Side-chain replacements in an antibody Fv modelled against a DUF6508 protein

The target was a DUF6508 domain-containing protein from Pseudomonas akapageensis.

Target sequence: MEKLPPLSDQALGYVLQFAPSAALLKQLGEDSPQWEEAMMVFQRVLYATRFMAPFDWMKAFSGSKRAEMEDASLLDTADIEQVRRLLIAHVRADRFCPGHLSSIIRDGYLDRALDRLRVLSVAP

Starting Fv, numbered sequentially along each chain: VH: QVQLQQSGAELARPGASVKLSCKATGYSFTDYSMQWVKQRPGQGMEWIGAISLFLGRIRYTQKFKGKATLTADKSSSTAFMQLRSLASEDSAVYYCARRDDGYDPSTKQYWGQGTTLTVSS VL: QAVVTQESALTTSPGETVTLTCRSSTGAIGEENAVNWVQEKPDHLFTGLIGGTTYRVPGVPARFSGSLIGDKAALTITGAQTEDEAIYFCALILSGTMVFGGGTKLTVL

Structure prediction before any mutation:
Amino acid sequence: MEKLPPLSDQALGYVLQFAPSAALLKQLGEDSPQWEEAMMVFQRVLYATRFMAPFDWMKAFSGSKRAEMEDASLLDTADIEQVRRLLIAHVRADRFCPGHLSSIIRDGYLDRALDRLRVLSVAP
Amino acid sequence: QVQLQQSGAELARPGASVKLSCKATGYSFTDYSMQWVKQRPGQGMEWIGAISLFLGRIRYTQKFKGKATLTADKSSSTAFMQLRSLASEDSAVYYCARRDDGYDPSTKQYWGQGTTLTVSS
Amino acid sequence: QAVVTQESALTTSPGETVTLTCRSSTGAIGEENAVNWVQEKPDHLFTGLIGGTTYRVPGVPARFSGSLIGDKAALTITGAQTEDEAIYFCALILSGTMVFGGGTKLTVL
């Protein structure tokens, strides 16, 4: 797999700060203006920090690897690069089927990915 | 050559149901999403929803929940949209379209030719 | 309810550069909105021109380009031709759905 361009600790910090949780979605409701704003802000932060980066996500998750995009158990042992690739893939998949990102947030996938990133960001 | 071939024009009674089809050729059907759009003269374009076999997900705009049902048949590479409880406001041209992710410049966008639905008593 | 606004009509001449714009009621349009531009010609002939805000669909003439200008998305036709007379729609991802603008009727005289 291609290496992603480097991501600064500051950029990662902004992503962690603005990422919405499944609990927030449950509190606000997917159709609420407040949820819509939270999602807009989060995605804008992903692009502004350059967390979003080019790679061929459909090829990376083709065939038997397609199921890995939604298997949250794989997040528990992923390194920073793999968590980032998975998140980029889900953001790109939202273009294929708008609403996809909210769905994986509802399922707790994003929460688990961010928990993994927090663990990795304090490790030596 | 990628093509989206939609089923022919439909004439239906109020209260009936209709199932429109969109046959895809020239690409791997299960690797992309299929989107559906409604166009009425003077009412503009409305996104109905999308079905993705790649993601295993179906999404509808709120207005069309309960009105439209999107399905797909992998073996025939055909997407379907069923419209129920037809009324005069359902008279429109309906399009299927393959949406790219907007990232890969080699990925082409494709539109079907449209299916005209007329609902009259 | 999010509203996407386009000019209702524009007139240009062959050889001129014309820019069509697309504005969202939710605020500034960014890369996250994945702006699409589509052309409708007579008898419901739809052709995708731009995806992902700036990416020209393969086979679309080079005179078509997509960009962000200020808070708006833009479709620019550099050196308009008479066959470019059509209705142009933008569509963007908003609130987990896709929202179309009302369309701009471009006349080339």

All structures and outcomes described here were predicted rather than measured, and real binding may differ.

The first variant combined heavy D31S, D101N and T107N, and its predicted affinity was lower than that of the starting Fv, which remained the working design. In CDR-H3, heavy D101 had hydrogen-bonded to target W57 and, through its backbone, to R95, whereas the asparagine only rested against target M58. These losses were the likeliest cause, since heavy position 31 still just grazed the target and 107 stayed clear of it.

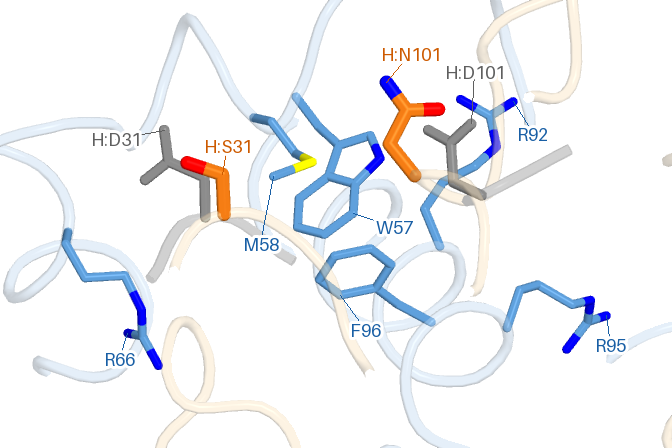
Heavy D101N and D31S near target W57, M58, R95 and F96, with old side chains in gray, new ones in orange and target residues in blue. The close-ups each come from a single predicted structure, whose polar contacts are dashed; a bond that most other predictions lack is treated as absent in the text.

With heavy F54E and R57H and light A34Y, computed binding fell sharply. In CDR-H2, heavy F54 had lain against target W57 and R66, while heavy R57 had formed salt bridges with target E70 and D107 and a hydrogen bond with H100. Light A34 had touched target R95. The variant could not be placed reliably, so its contacts offered no explanation.

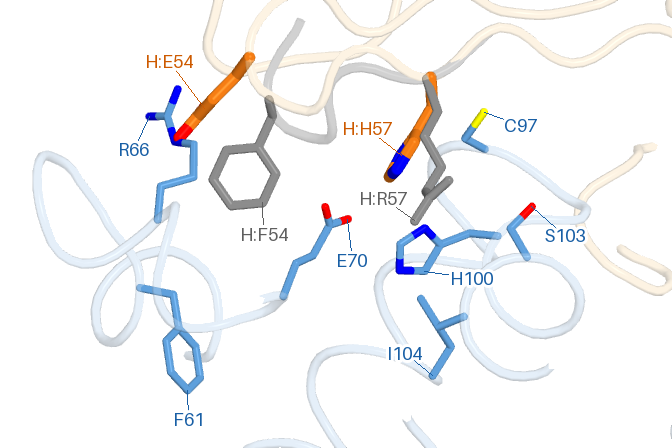
Heavy R57H and F54E, laid onto the earlier design's pose, with target F61, R66, E70 and H100.

Heavy R57H and R99E, together with light E31W, were predicted to be strongly deleterious. The binder shifted, and the histidine traded the arginine's salt bridges for contacts with target F96 and C97. Heavy E99, lacking arginine's donor groups, lost the hydrogen bond to the target R95 backbone. Light W31 only brushed target Y47, against which the glutamate had packed.

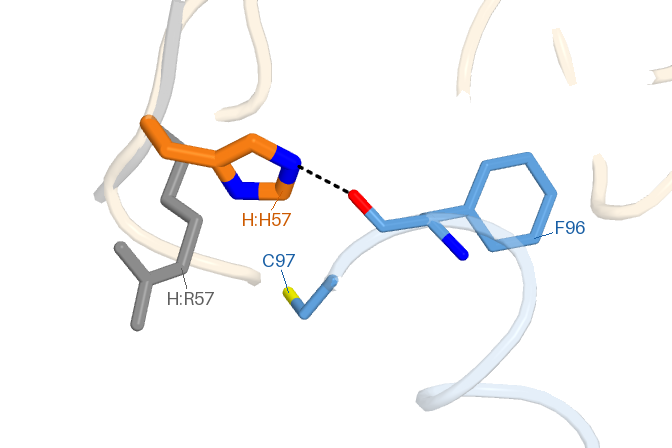
Heavy R57H near target F96 and C97, with the old binder laid onto the new pose.

The modelled interaction got weaker with heavy S33P and D101N and light I93Y. The tyrosine, in CDR-L3, added hydrogen bonds to target Q43 and D94. However, proline could not donate the bond that heavy S33 had made to the target F96 backbone, and heavy N101 again lost the aspartate's bonds. The losses apparently outweighed the gains.

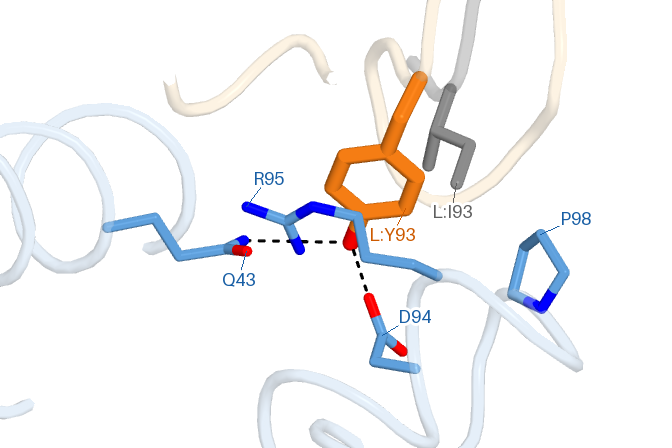
Light I93Y among target Q43, D94, R95 and P98.

Heavy D101L with light I93T and S95G was predicted to destabilize the complex. The leucine exchanged hydrogen bonds for packing against target R95 and F96. Both light replacements shortened CDR-L3 side chains: threonine no longer packed against target R95 and P98, and glycine gave up the serine's hydrogen bond to target E36.

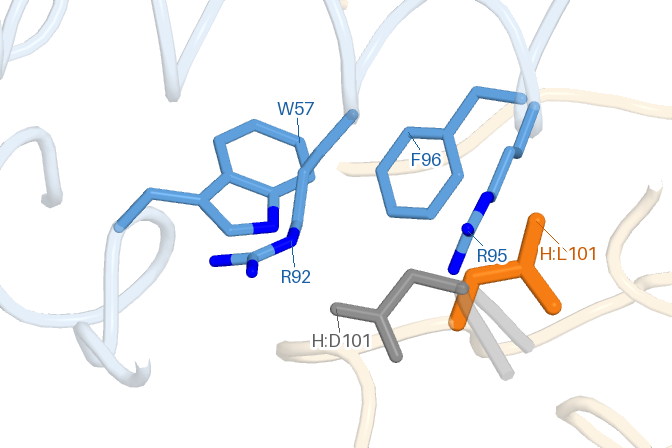
Heavy D101L beside target W57, R92, R95 and F96.

Predicted affinity was lower for heavy D31N and D101P with light E32Q. Heavy N31 remained peripheral, while the proline settled against target M58 and F96 without the aspartate's hydrogen bonds. In CDR-L1, the glutamine still lay along target Q43, R44 and Y47 but, being neutral, lost the salt bridge to R44.

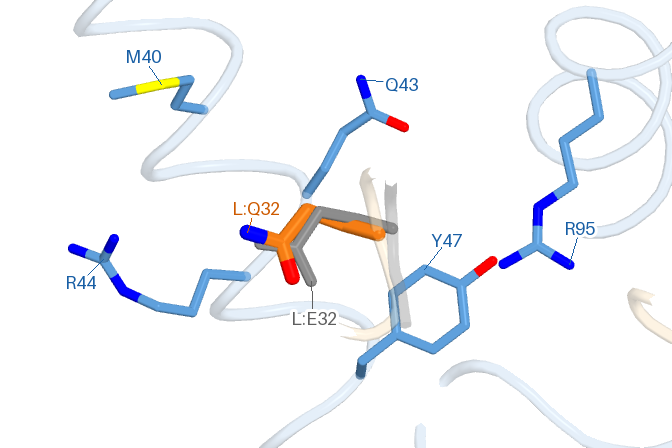
Light E32Q beside target Q43, R44 and Y47.

Computed binding went down with heavy Q35E and R99Q and light E32Q. Heavy position 35 lost its faint contact with target F96, heavy Q99 lost the arginine's bond to the target R95 backbone, and light Q32 left target Q43 and R44. The binder also moved, breaking the bond from heavy S33 to target F96 and separating heavy W47 from target P98.

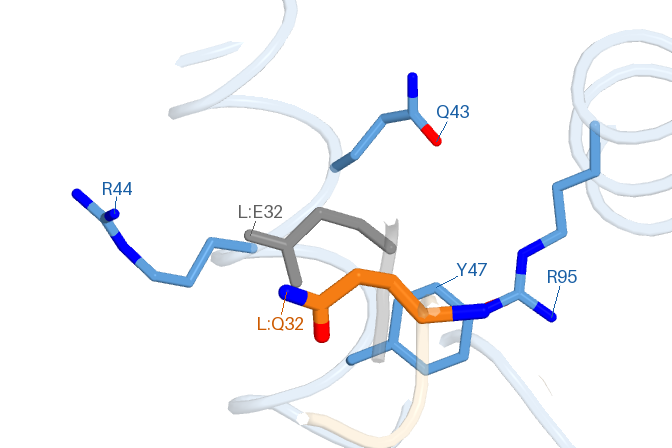
Light E32Q with target Q43, R44, Y47 and R95.

Heavy G56R and Y103N with light E32Q were predicted to be beneficial, and this variant became the working design. Where glycine had made no contact, heavy R56 reached target E70 in a salt bridge, albeit close to the like-charged R66. Heavy Y103 had packed against target P54 and R92; the smaller asparagine hydrogen-bonded to target D56 and W57, and neighboring heavy D104 gained salt bridges to target R92 and R95. Light Q32 again lacked the bridge to target R44, so the heavy replacements seemed the likelier source of the gain.

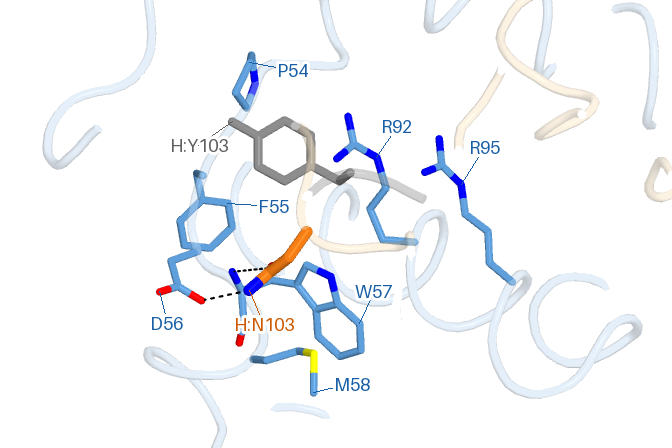
Heavy Y103N near target P54, D56, W57 and R92.

Heavy S33A, R57Y and R99L were predicted to be neutral and were not kept. The alanine still touched target F96 without hydrogen-bonding to it. The tyrosine left target H100 and D107 but packed against C97 and P98, bonding to the latter's backbone. Heavy R99 had only marginal contacts in this working design, which may explain why leucine was tolerated.

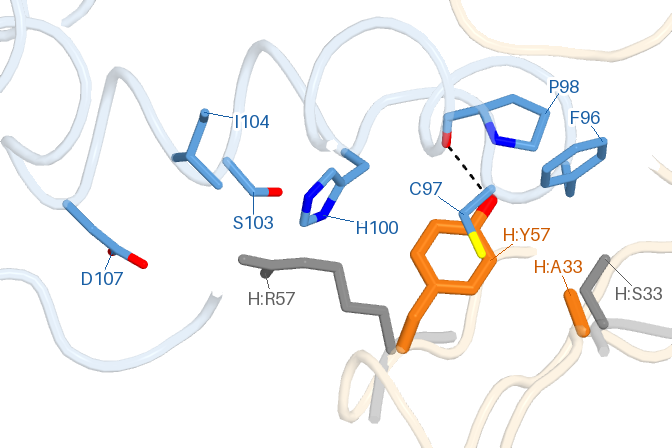
Heavy R57Y and S33A near target F96, C97, P98, H100 and D107.

The modelled interaction got stronger with heavy P105D and T107E and light G96S, all of which entered the working design. Heavy E107 reached target F96, which threonine had not, but heavy D105 made no stable contact and light S96, like the glycine, only skimmed the target. Added negative charge near target R92 and R95 may have helped, although the contacts did not clearly explain the gain.

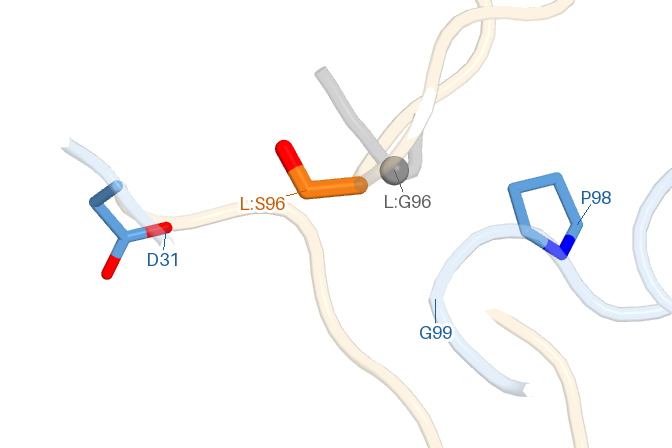
Light G96S near target D31, P98 and G99.

Heavy D31N and D101M with light N33H were predicted to stabilize the complex and were carried forward. The methionine gave up a hydrogen bond to target W57 and a salt bridge to R92, and packed against R95 and F96. Heavy N31 stayed peripheral, light H33 kept the backbone bond to target R95, and heavy F29 gained contact with target M58. Earlier variants lacking heavy D101 had fared worse, but both the accompanying replacements and the surrounding loop now differed.

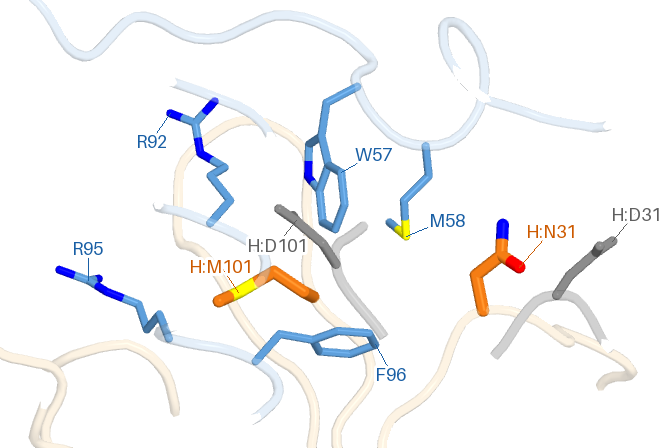
Heavy D101M and D31N near target W57, M58, R92, R95 and F96.

For heavy R56Y and N103G with light S95G, predicted affinity was lower. The tyrosine replaced a like-charge approach to target R66 with packing, and heavy G103 kept a backbone bond to target R92 while losing packing on F55 and D56. Light S95 had by now been hydrogen-bonding to target E36, Q43, D94 and G99. Glycine lost this network, plausibly the main cost.

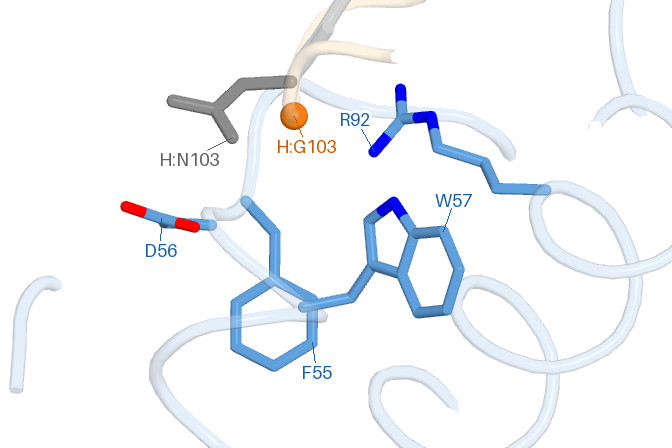
Heavy N103G beside target F55, D56, W57 and R92.

Computed binding dropped steeply with heavy S33W and A50K and light T97Y. The tryptophan touched target F96 without the serine's bond to its backbone, the lysine pressed against target C97, which alanine had only grazed, and the tyrosine barely reached target P98. Heavy R57 also lost target H100. Since a variant with alanine at heavy 33 had been tolerated, crowding around this target loop seemed likelier than the missing bond to explain the drop.

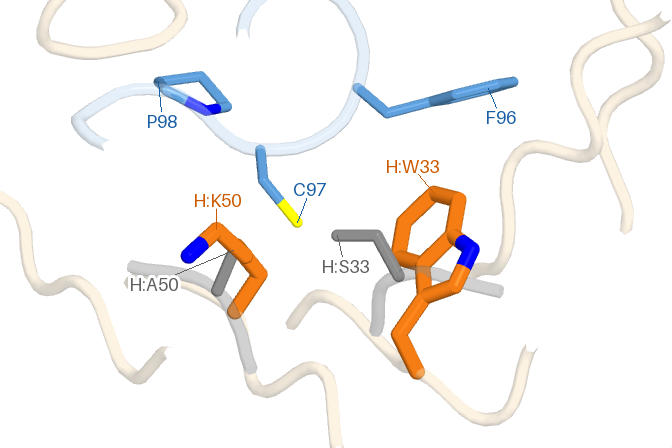
Heavy S33W and A50K beside target F96, C97 and P98.

Heavy Y32W with light E31K and A34P was predicted to be deleterious. The tryptophan lost the tyrosine's slight contact with target F96, while the proline, like alanine, rested on target R95. Light K31 kept its packing on target Y47, but the charge reversal removed a salt bridge to target R50 and may have introduced repulsion.

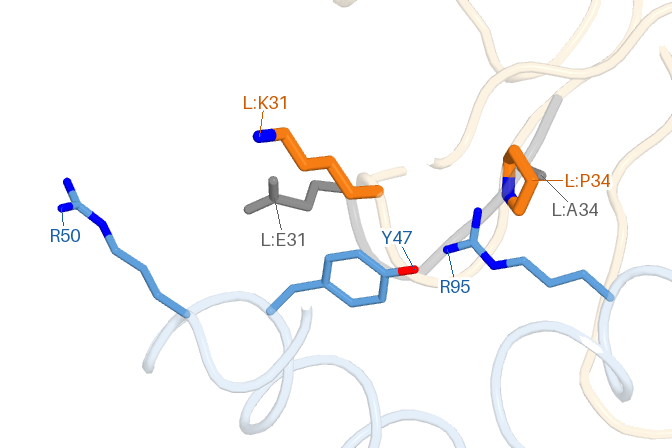
Light E31K and A34P near target Y47, R50 and R95.

The modelled interaction weakened with heavy R57H and light S95K and S96H. Heavy H57 moved from target H100 to the C97–G99 stretch, much as tyrosine had done in a neutral variant. The light replacements therefore looked more costly: K95 lost the serine's hydrogen-bond network, and H96 exchanged bonds to target E36 for contacts with E30 and W35.

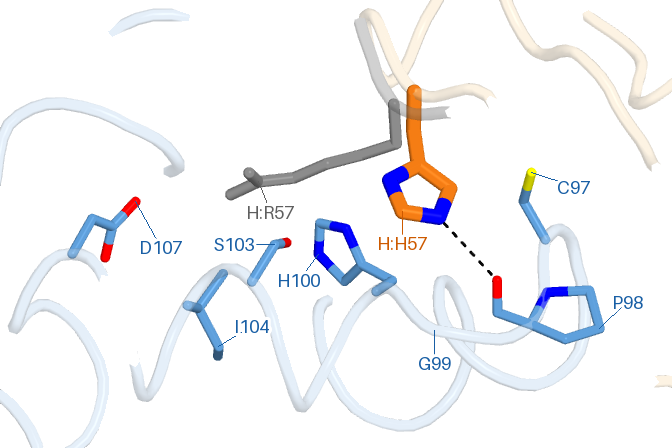
Heavy R57H near target C97, P98, G99 and H100.

Heavy Y32T, L55S and M101S left computed binding about unchanged and were not adopted. Heavy position 32 still only brushed target F96, heavy S55 lost leucine's packing on target A93 and F96, and heavy S101 kept contact with F96 but not R95. A new salt bridge from heavy R57 to target D107 may have compensated.

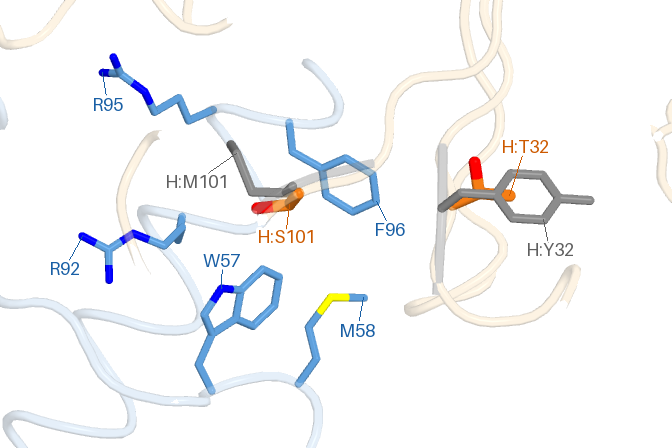
Heavy M101S and Y32T near target W57, R92, R95 and F96.

The best design overall carried heavy D31N, G56R, D101M, Y103N, P105D and T107E, and light E32Q, N33H and G96S. Its interface was modelled with confidence, and its predicted affinity was much higher than at the start.

Final Fv: VH: QVQLQQSGAELARPGASVKLSCKATGYSFTNYSMQWVKQRPGQGMEWIGAISLFLRRIRYTQKFKGKATLTADKSSSTAFMQLRSLASEDSAVYYCARRDMGNDDSEKQYWGQGTTLTVSS VL: QAVVTQESALTTSPGETVTLTCRSSTGAIGEQHAVNWVQEKPDHLFTGLIGGTTYRVPGVPARFSGSLIGDKAALTITGAQTEDEAIYFCALILSSTMVFGGGTKLTVL

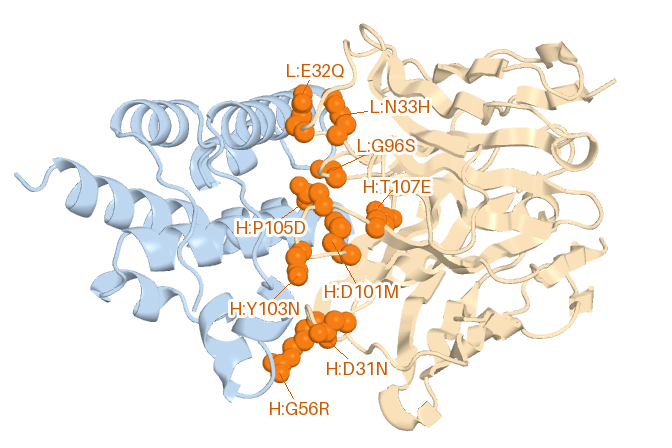
The final complex, with the target in pale blue, the binder in pale orange and side chains that differ from the start as orange spheres.

Although no replacement was tested alone, the predictions favored a binder that enclosed target R92–H100 with compact residues at heavy 33 and 50 and offered hydrogen bonds to the R95 and F96 backbone. They favored acidic side chains facing the target's arginines, with heavy D105 ultimately bridging R92 and R95 and light E31 bridging R50. Heavy R59 and K65, never varied, answered the acidic target E30 and D31. The preferred interface also placed aromatic heavy F54 against target W57, M58 and F61, polar heavy N103 beside target F55 and D56, and serines at light 95 and 96 to hydrogen-bond around target E36. Heavy 101 depended on context, and arginine or tyrosine could serve at heavy 57. The predictions argued against combinations that added bulk at heavy 33 and 50, put histidine at heavy 57, removed the acid at light 31 or replaced light S95.